# Mutating a minibinder against a Prauserella DUF5666 protein

The target is a DUF5666 domain-containing protein from Prauserella.

Target sequence: MGFLGRLFGNKASAQPAGPAGVTRAGAEVIRVEDTHVISGVGVTVTGPLTLPVHVGENLDVSQDGKQRSLRVTGILVDQQQVDSAVPGTKVAMMLSSPQLGTI

Starting binder sequence: SKKERLRERYNTQFMYLAFRMFQILKKLKKKVKEGESPKEAYRELKEELESIIKKNPQYAEQLEIYADEYLEEFKEFIQ

Backbone model:
Amino acid sequence: MGFLGRLFGNKASAQPAGPAGVTRAGAEVIRVEDTHVISGVGVTVTGPLTLPVHVGENLDVSQDGKQRSLRVTGILVDQQQVDSAVPGTKVAMMLSSPQLGTI
Amino acid sequence: SKKERLRERYNTQFMYLAFRMFQILKKLKKKVKEGESPKEAYRELKEELESIIKKNPQYAEQLEIYADEYLEEFKEFIQ
Repeated sequence: MGFLGRLFGNKASAQPAGPAGVTRAGAEVIRVEDTHVISGVGVTVTGPLTLPVHVGENLDVSQDGKQRSLRVTGILVDQQQVDSAVPGTKVAMMLSSPQLGTI
Repeated sequence: SKKERLRERYNTQFMYLAFRMFQILKKLKKKVKEGESPKEAYRELKEELESIIKKNPQYAEQLEIYADEYLEEFKEFIQ
């Protein structure tokens, strides 16, 4: 029953996540359609790419007036993990930081 | 380091699974708004979340925390 008493930054108790913006040197990387935050771990964004992306690169993520550099740790296309994706592809992109803790 | 890479892989897979559970929550909320029975949608939500957890036992404890929060959110949504 410990999981009921935990108010981890799930969507409700952590407030709705505002839309994230994801850029590389000021240029939009992905037109974000959905954003999912896991407090203390990272953020996942979904939508079509406007620039190519690779697992391992760092991107600027802005959310709620704050900007952070986060590393692309995973990219999903059609529920399949890929190492990179081209513009126009709809992806789910997982972004994290080495300073974030372990679950 | 090896520890950092292992932590990153674990966190990334967890982020993926939690994101899938969140998308199921959103889908079923939409179905209820479109006329699906709230009780049937709740049952469907529980079943889909339990399936993800059962298929991923290495993350089950942490996934159950998010599944419980999503089930509670859904209960409040349909009240």

Every structure and outcome described here is a model's prediction, and none is an experimental result.

1. The T12H/E73Q variant is predicted to engage the target far less strongly than the starting binder, which remains the parent sequence. Binder T12, on helix 1, hydrogen-bonds to target T73 and lies against target M94, whereas binder E73, on helix 3, only grazes target A12. The variant cannot be placed reliably. Histidine may be too bulky for the threonine's niche, though this round does not separate the two mutations.

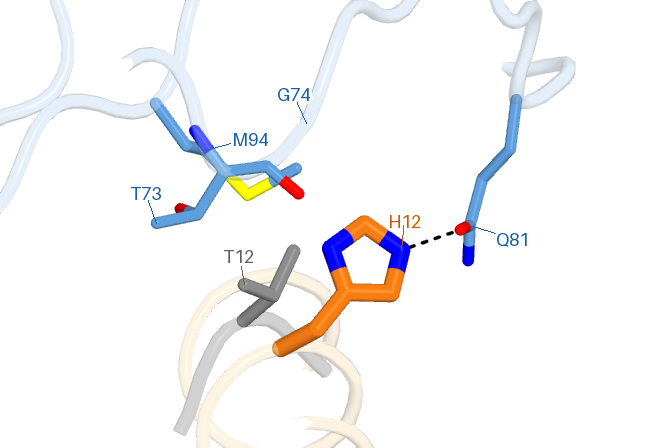
Binder T12H near target T73, G74, Q81 and M94, with the old side chain in gray, the new one in orange and target residues in blue. Each close-up shows one of several predicted models, with close polar atoms joined by dashes; the text follows the consensus of the predictions, so the two can differ.

2. The R20F variant is expected to bind far less avidly than the parent sequence, and is dropped. Binder R20, on helix 1, has no persistent partner on the target, yet replacing its charge with an aromatic ring leaves the binding mode uncertain. The contacts do not explain the loss.

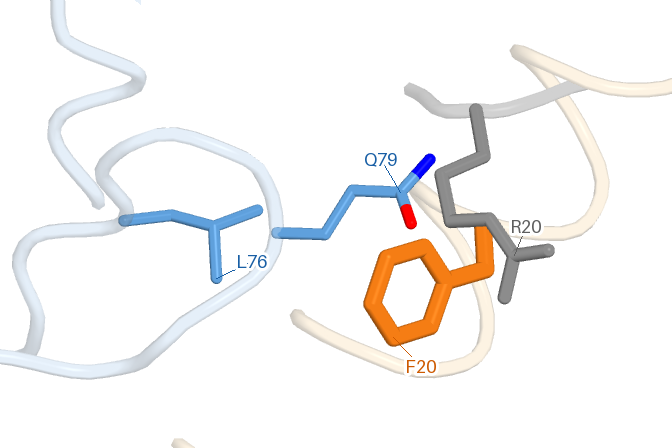
Binder R20F with target L76 and Q79.

3. Given E8I and I65L, the binder is predicted to bind much worse, so neither is kept. Binder E8, on helix 1, forms a salt bridge with target R71 and rests on target T73, while binder I65, on helix 3, just brushes target R6. No dependable arrangement emerges for the variant. Isoleucine cannot pair with arginine's charge, which makes E8I the natural suspect without clearing I65L.

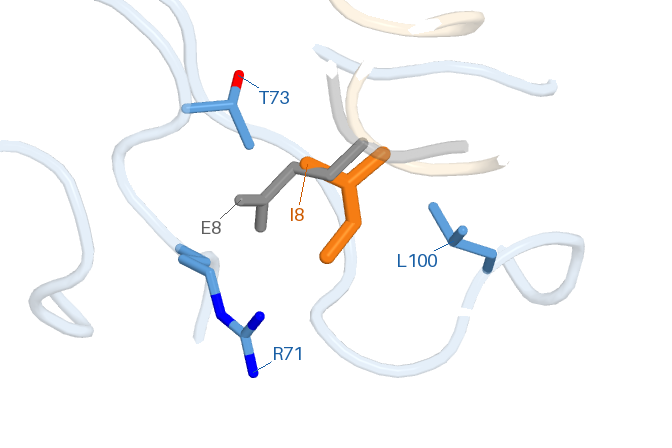
Binder E8I with target R71, T73 and L100.

4. With Y70W in the binder, the complex is expected to be less stable, and the tyrosine stays. Binder Y70, on helix 3, hydrogen-bonds to target H36. Tryptophan instead leans on target S13 and I38, and the binder shifts, gaining some contacts but losing those of its R7 and Y10 with target T102 and I103. The larger ring seems a poor trade for the hydrogen bond.

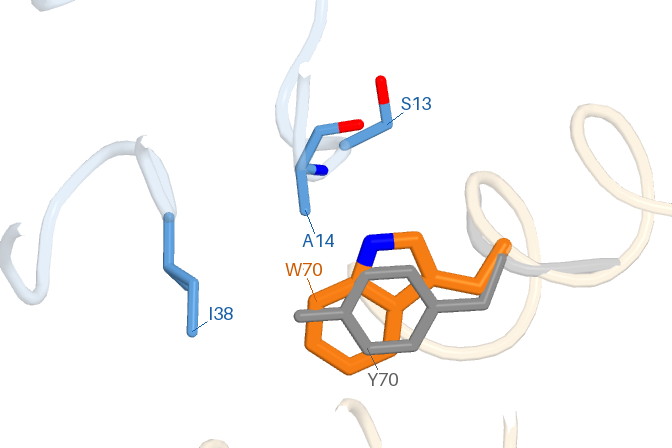
Binder Y70W with target S13, A14 and I38, the old binder superposed on the new pose.

5. The F22H variant is predicted to engage the target more strongly, and becomes the parent sequence. Either ring at this helix 1 position sits against target H36, although binder F19 now loses touch with that residue. No new contact accounts for the gain. A more polar ring may simply suit a site close to target D34.

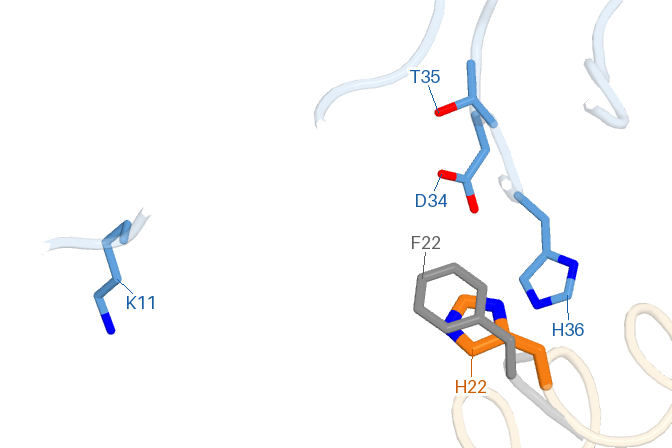
Binder F22H with target K11, D34, T35 and H36.

6. The R7Y/F14W variant is expected to bind far less avidly than the parent sequence, and is set aside. On helix 1, binder R7 touches target T102, but tyrosine finds no lasting partner. Binder F14 lies on target I38 and I103; tryptophan keeps I38 and exchanges I103 for V41. The binder moves, and its Y10 and Q62 also leave target I103. Either mutation could be responsible.

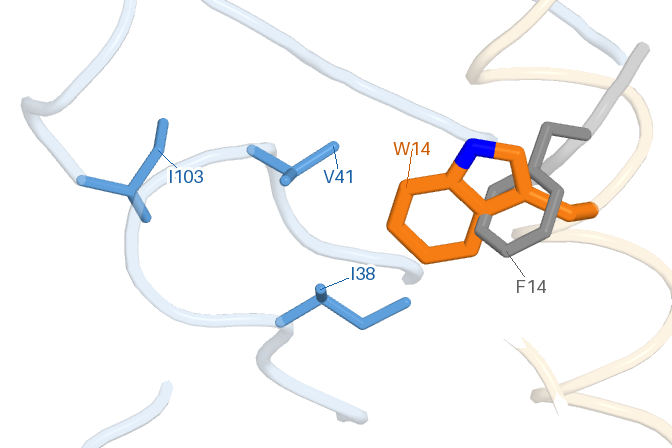
Binder F14W with target I38, V41 and I103.

7. If the binder receives A18S and F19T, it is predicted to bind much worse, so the parent sequence stands. Binder F19, on helix 1, spreads across target T44, T46, L76 and A92. Threonine gains a hydrogen bond to T44 but no longer reaches T46 or A92, while serine at binder position 18 settles against target I38. Lost aromatic coverage is a plausible cause, though A18S may contribute.

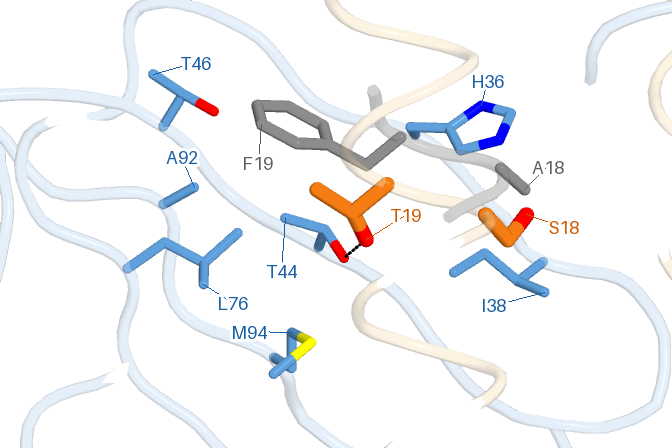
Binder F19T and A18S with target I38, T44, T46, L76 and A92.

8. Assuming the binder acquires M15L and H22Y, the modelled complex is more stable, and both are carried forward. Leucine, on helix 1, takes over methionine's hydrophobic seat on target I38, G42, V43 and M94, while target V41 passes to binder F14. Tyrosine keeps the contact with target H36 and adds packing and a hydrogen bond to target D34. That bond looks useful, but the gain belongs to the pair.

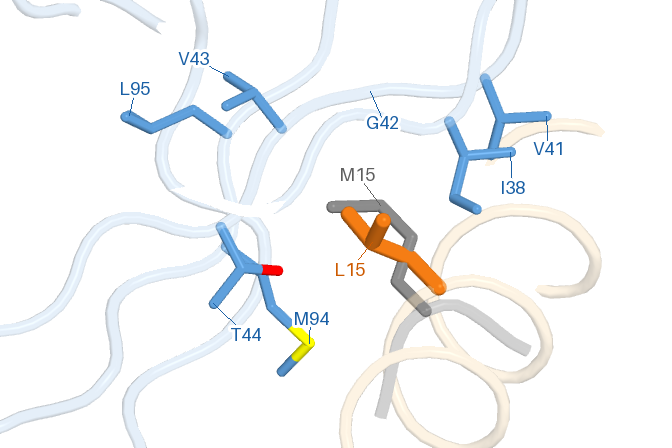
Binder M15L with target I38, V41, G42, V43 and M94.

9. The L15V variant is predicted to engage the target far less strongly than the parent sequence, so leucine stays. Binder L15 fills the patch around target I38, V43 and M94, and with valine the model finds no convincing complex. Valine is shorter, branches next to the backbone and is less comfortable in a helix, any of which could spoil the fit.

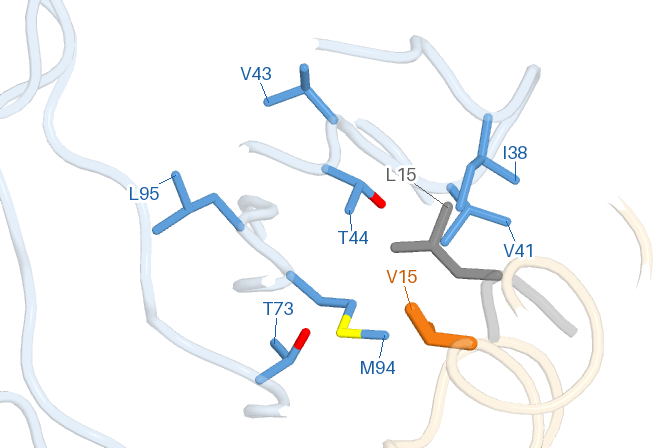
Binder L15V with target I38, V41, V43 and M94.

10. The Y22F variant is expected to bind less avidly than the parent sequence, and is not kept. Phenylalanine still meets target H36 but loses both the hydrogen bond and the packing with target D34. Since only the hydroxyl is removed, this round argues fairly directly that the polar tip of binder Y22 matters.

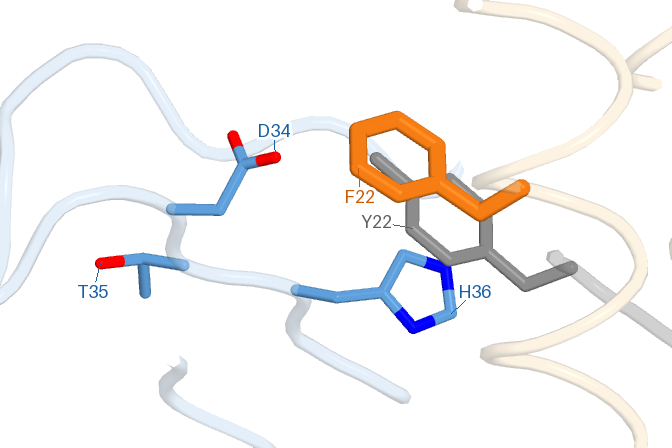
Binder Y22F with target D34, T35 and H36.

11. Given Y16I and E69Q, the binder is predicted to bind better, and this variant becomes the parent sequence. Isoleucine, on helix 1, retains tyrosine's contacts with target L76 and M94 and adds target Q81. The binder resettles, drawing its F19 away from target H36 and L76. Binder position 69, on helix 3, has no regular partner before or after. A snugger fit of the compact isoleucine is plausible, but neither mutation is tested alone.

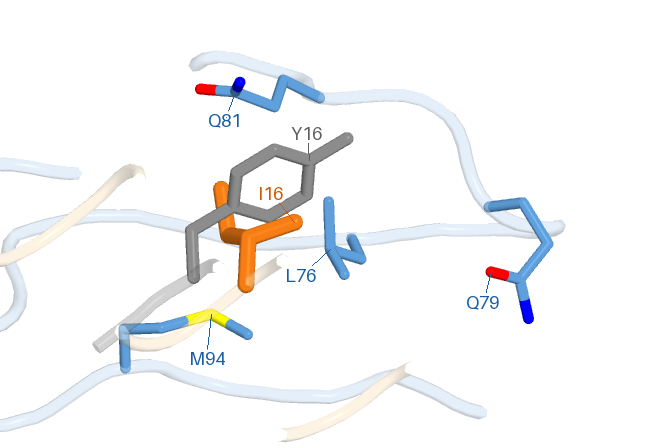
Binder Y16I with target L76, Q79, Q81 and M94.

12. With F14I in the binder, the complex is expected to be about as stable as before, and phenylalanine is retained. Binder F14 covers target I38 and V41, whereas isoleucine reaches only V41; elsewhere, binder Y70 gains packing against target H36. An aromatic ring appears dispensable at position 14.

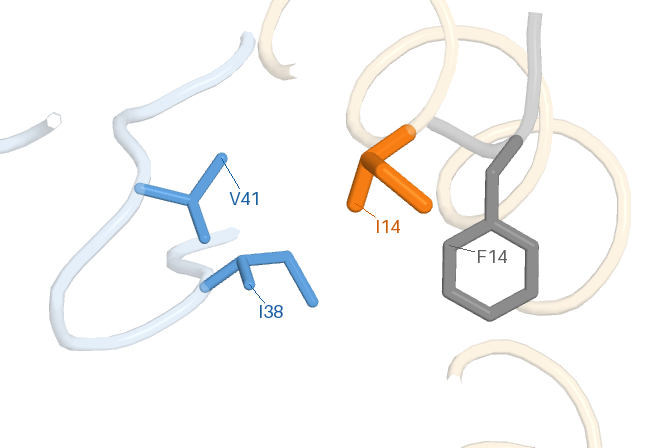
Binder F14I with target I38 and V41.

13. The R5E variant is predicted to engage the target about as strongly as the parent sequence, which stays unchanged. Neither side chain at this helix 1 position makes sustained contact with the target, which probably explains why even a charge reversal is tolerated.

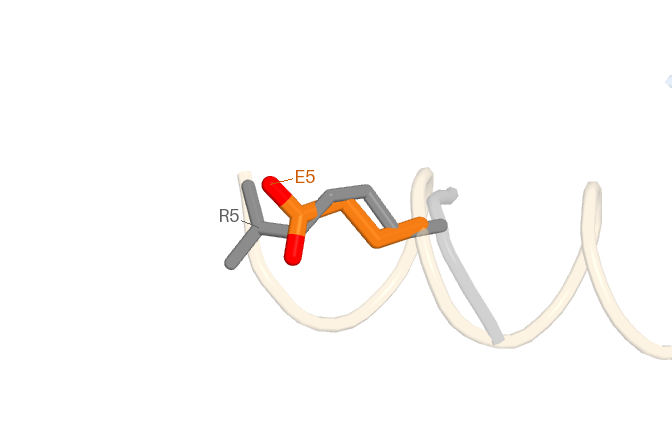
Binder R5E, with no target residue near enough to be drawn.

14. The E73T variant is expected to bind about as well as the parent sequence, and is not adopted. Binder E73 has no consistent partner, while threonine meets target A12 as the binder shifts. That small contact evidently adds little.

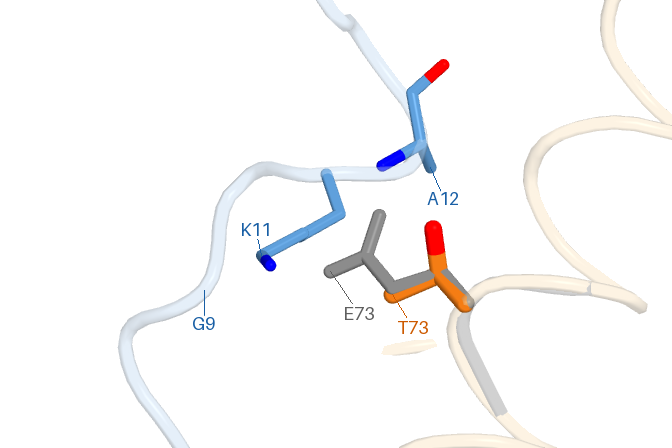
Binder E73T with target G9, K11 and A12, the old binder superposed on the new pose.

15. If the binder is given E73S, it is predicted to bind much as before, so glutamate remains. Serine makes no lasting contact with the target either, suggesting that neither length nor negative charge matters much at this point on helix 3.

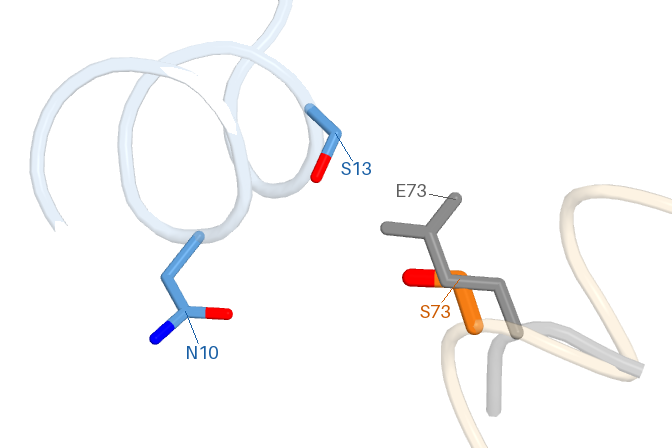
Binder E73S with target N10 and S13.

16. Assuming the binder acquires F19H and R20F, the modelled complex is far less stable, and both are discarded. Binder F19 covers target T44, T46, A92 and M94, but histidine only skims target L76, and binder F20 finds no partner. The binder shifts and its Y22 lets go of target D34. A polar ring may suit the F19 site poorly, but R20F was damaging alone in round 2, so F19H cannot be singled out.

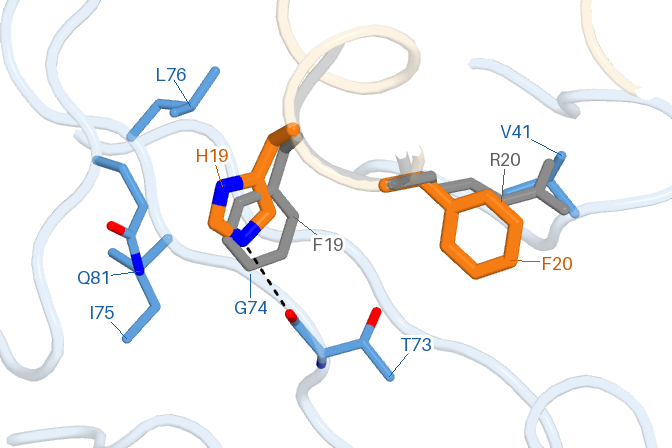
Binder F19H and R20F with target V41, T73, L76 and Q81, the old binder superposed on the new pose.

17. The E73M variant is predicted to engage the target about as strongly as the parent sequence, and is not carried forward. Methionine brushes target S13 and Q15, where glutamate had no firm contact. Binder R7 regains target T102 and binder F19 regains target L76, without evident benefit.

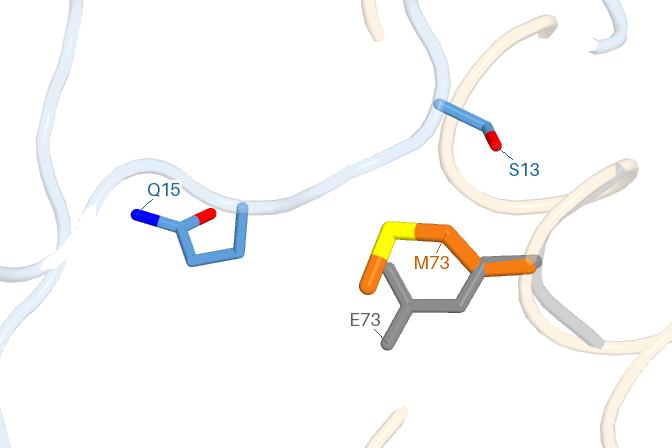
Binder E73M with target S13 and Q15, the old binder superposed on the new pose.

18. The L15A/E73T variant is expected to bind less avidly than the parent sequence, and is dropped. Binder L15 nestles among target I38, V41, G42 and M94; alanine scarcely reaches this patch, and the binder moves. Threonine at binder position 73 has no stable partner here and was neutral alone, pointing to lost leucine packing. Size is probably not everything, since the larger valine cost more in an earlier parent sequence.

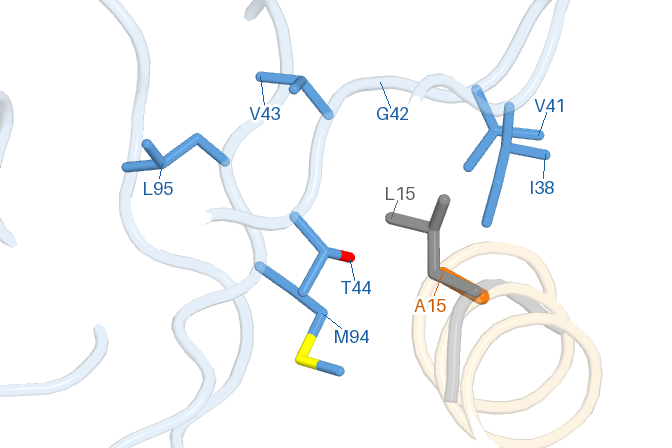
Binder L15A with target I38, V41, G42 and M94.

19. Given T12F and E73M, the binder is predicted to bind much worse, and neither is kept. Phenylalanine touches target T73, G74, Q81 and M94 but cannot make the threonine's hydrogen bond to target T73. The binder is displaced, its E8 losing packing against target R71 and T73 and its I16 leaving target L76. Since E73M alone was neutral, T12F is the probable cause, perhaps by wedging helix 1 out of position.

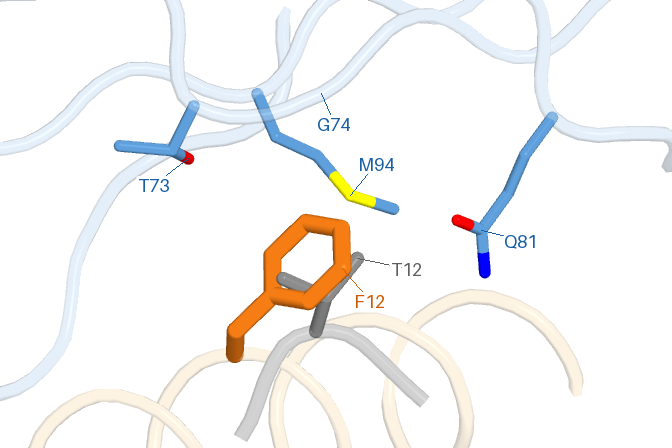
Binder T12F with target T73, G74, Q81 and M94.

The best design is the one from round 11. It differs from the start by M15L, Y16I, F22Y and E69Q, and is predicted to bind far better, with a confidently modelled interface.

Final binder sequence: SKKERLRERYNTQFLILAFRMYQILKKLKKKVKEGESPKEAYRELKEELESIIKKNPQYAEQLEIYADQYLEEFKEFIQ

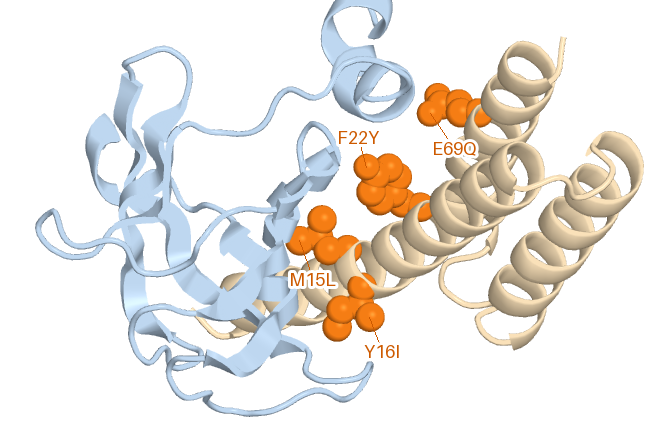
The whole final complex, with the target in pale blue, the binder in pale orange and the side chains that differ from the start as orange spheres.

The predictions favor a binder that lays helix 1 across the target's strands, with a hydrophobic centre and polar contacts on either side. In the centre, binder L15 fits target I38, V41, G42 and M94, binder I16 meets target L76, Q81 and M94, and binder F19 covers target T44, T46, A92 and M94. L15 and I16 each arrived with a second mutation, so their individual gains are uncertain. Binder position 14 accepts phenylalanine or isoleucine.

On one side, the favored design pairs binder E8 with target R71 and hydrogen-bonds the small binder T12 to target T73. On the other, binder Y22 rests on target H36 and hydrogen-bonds to target D34, which also forms a salt bridge with binder K26. From helix 3, binder Y70 adds a hydrogen bond to target H36.

In the binder, the predictions argue against bulk at position 12, short side chains at 15, phenylalanine at 20 or 22, and tryptophan at 70. On the weaker evidence of paired mutations, they also disfavor losing the charge at 8, putting a polar residue at 19, and combining R7Y with F14W. The single mutations tried at binder positions 5 and 73 make little predicted difference.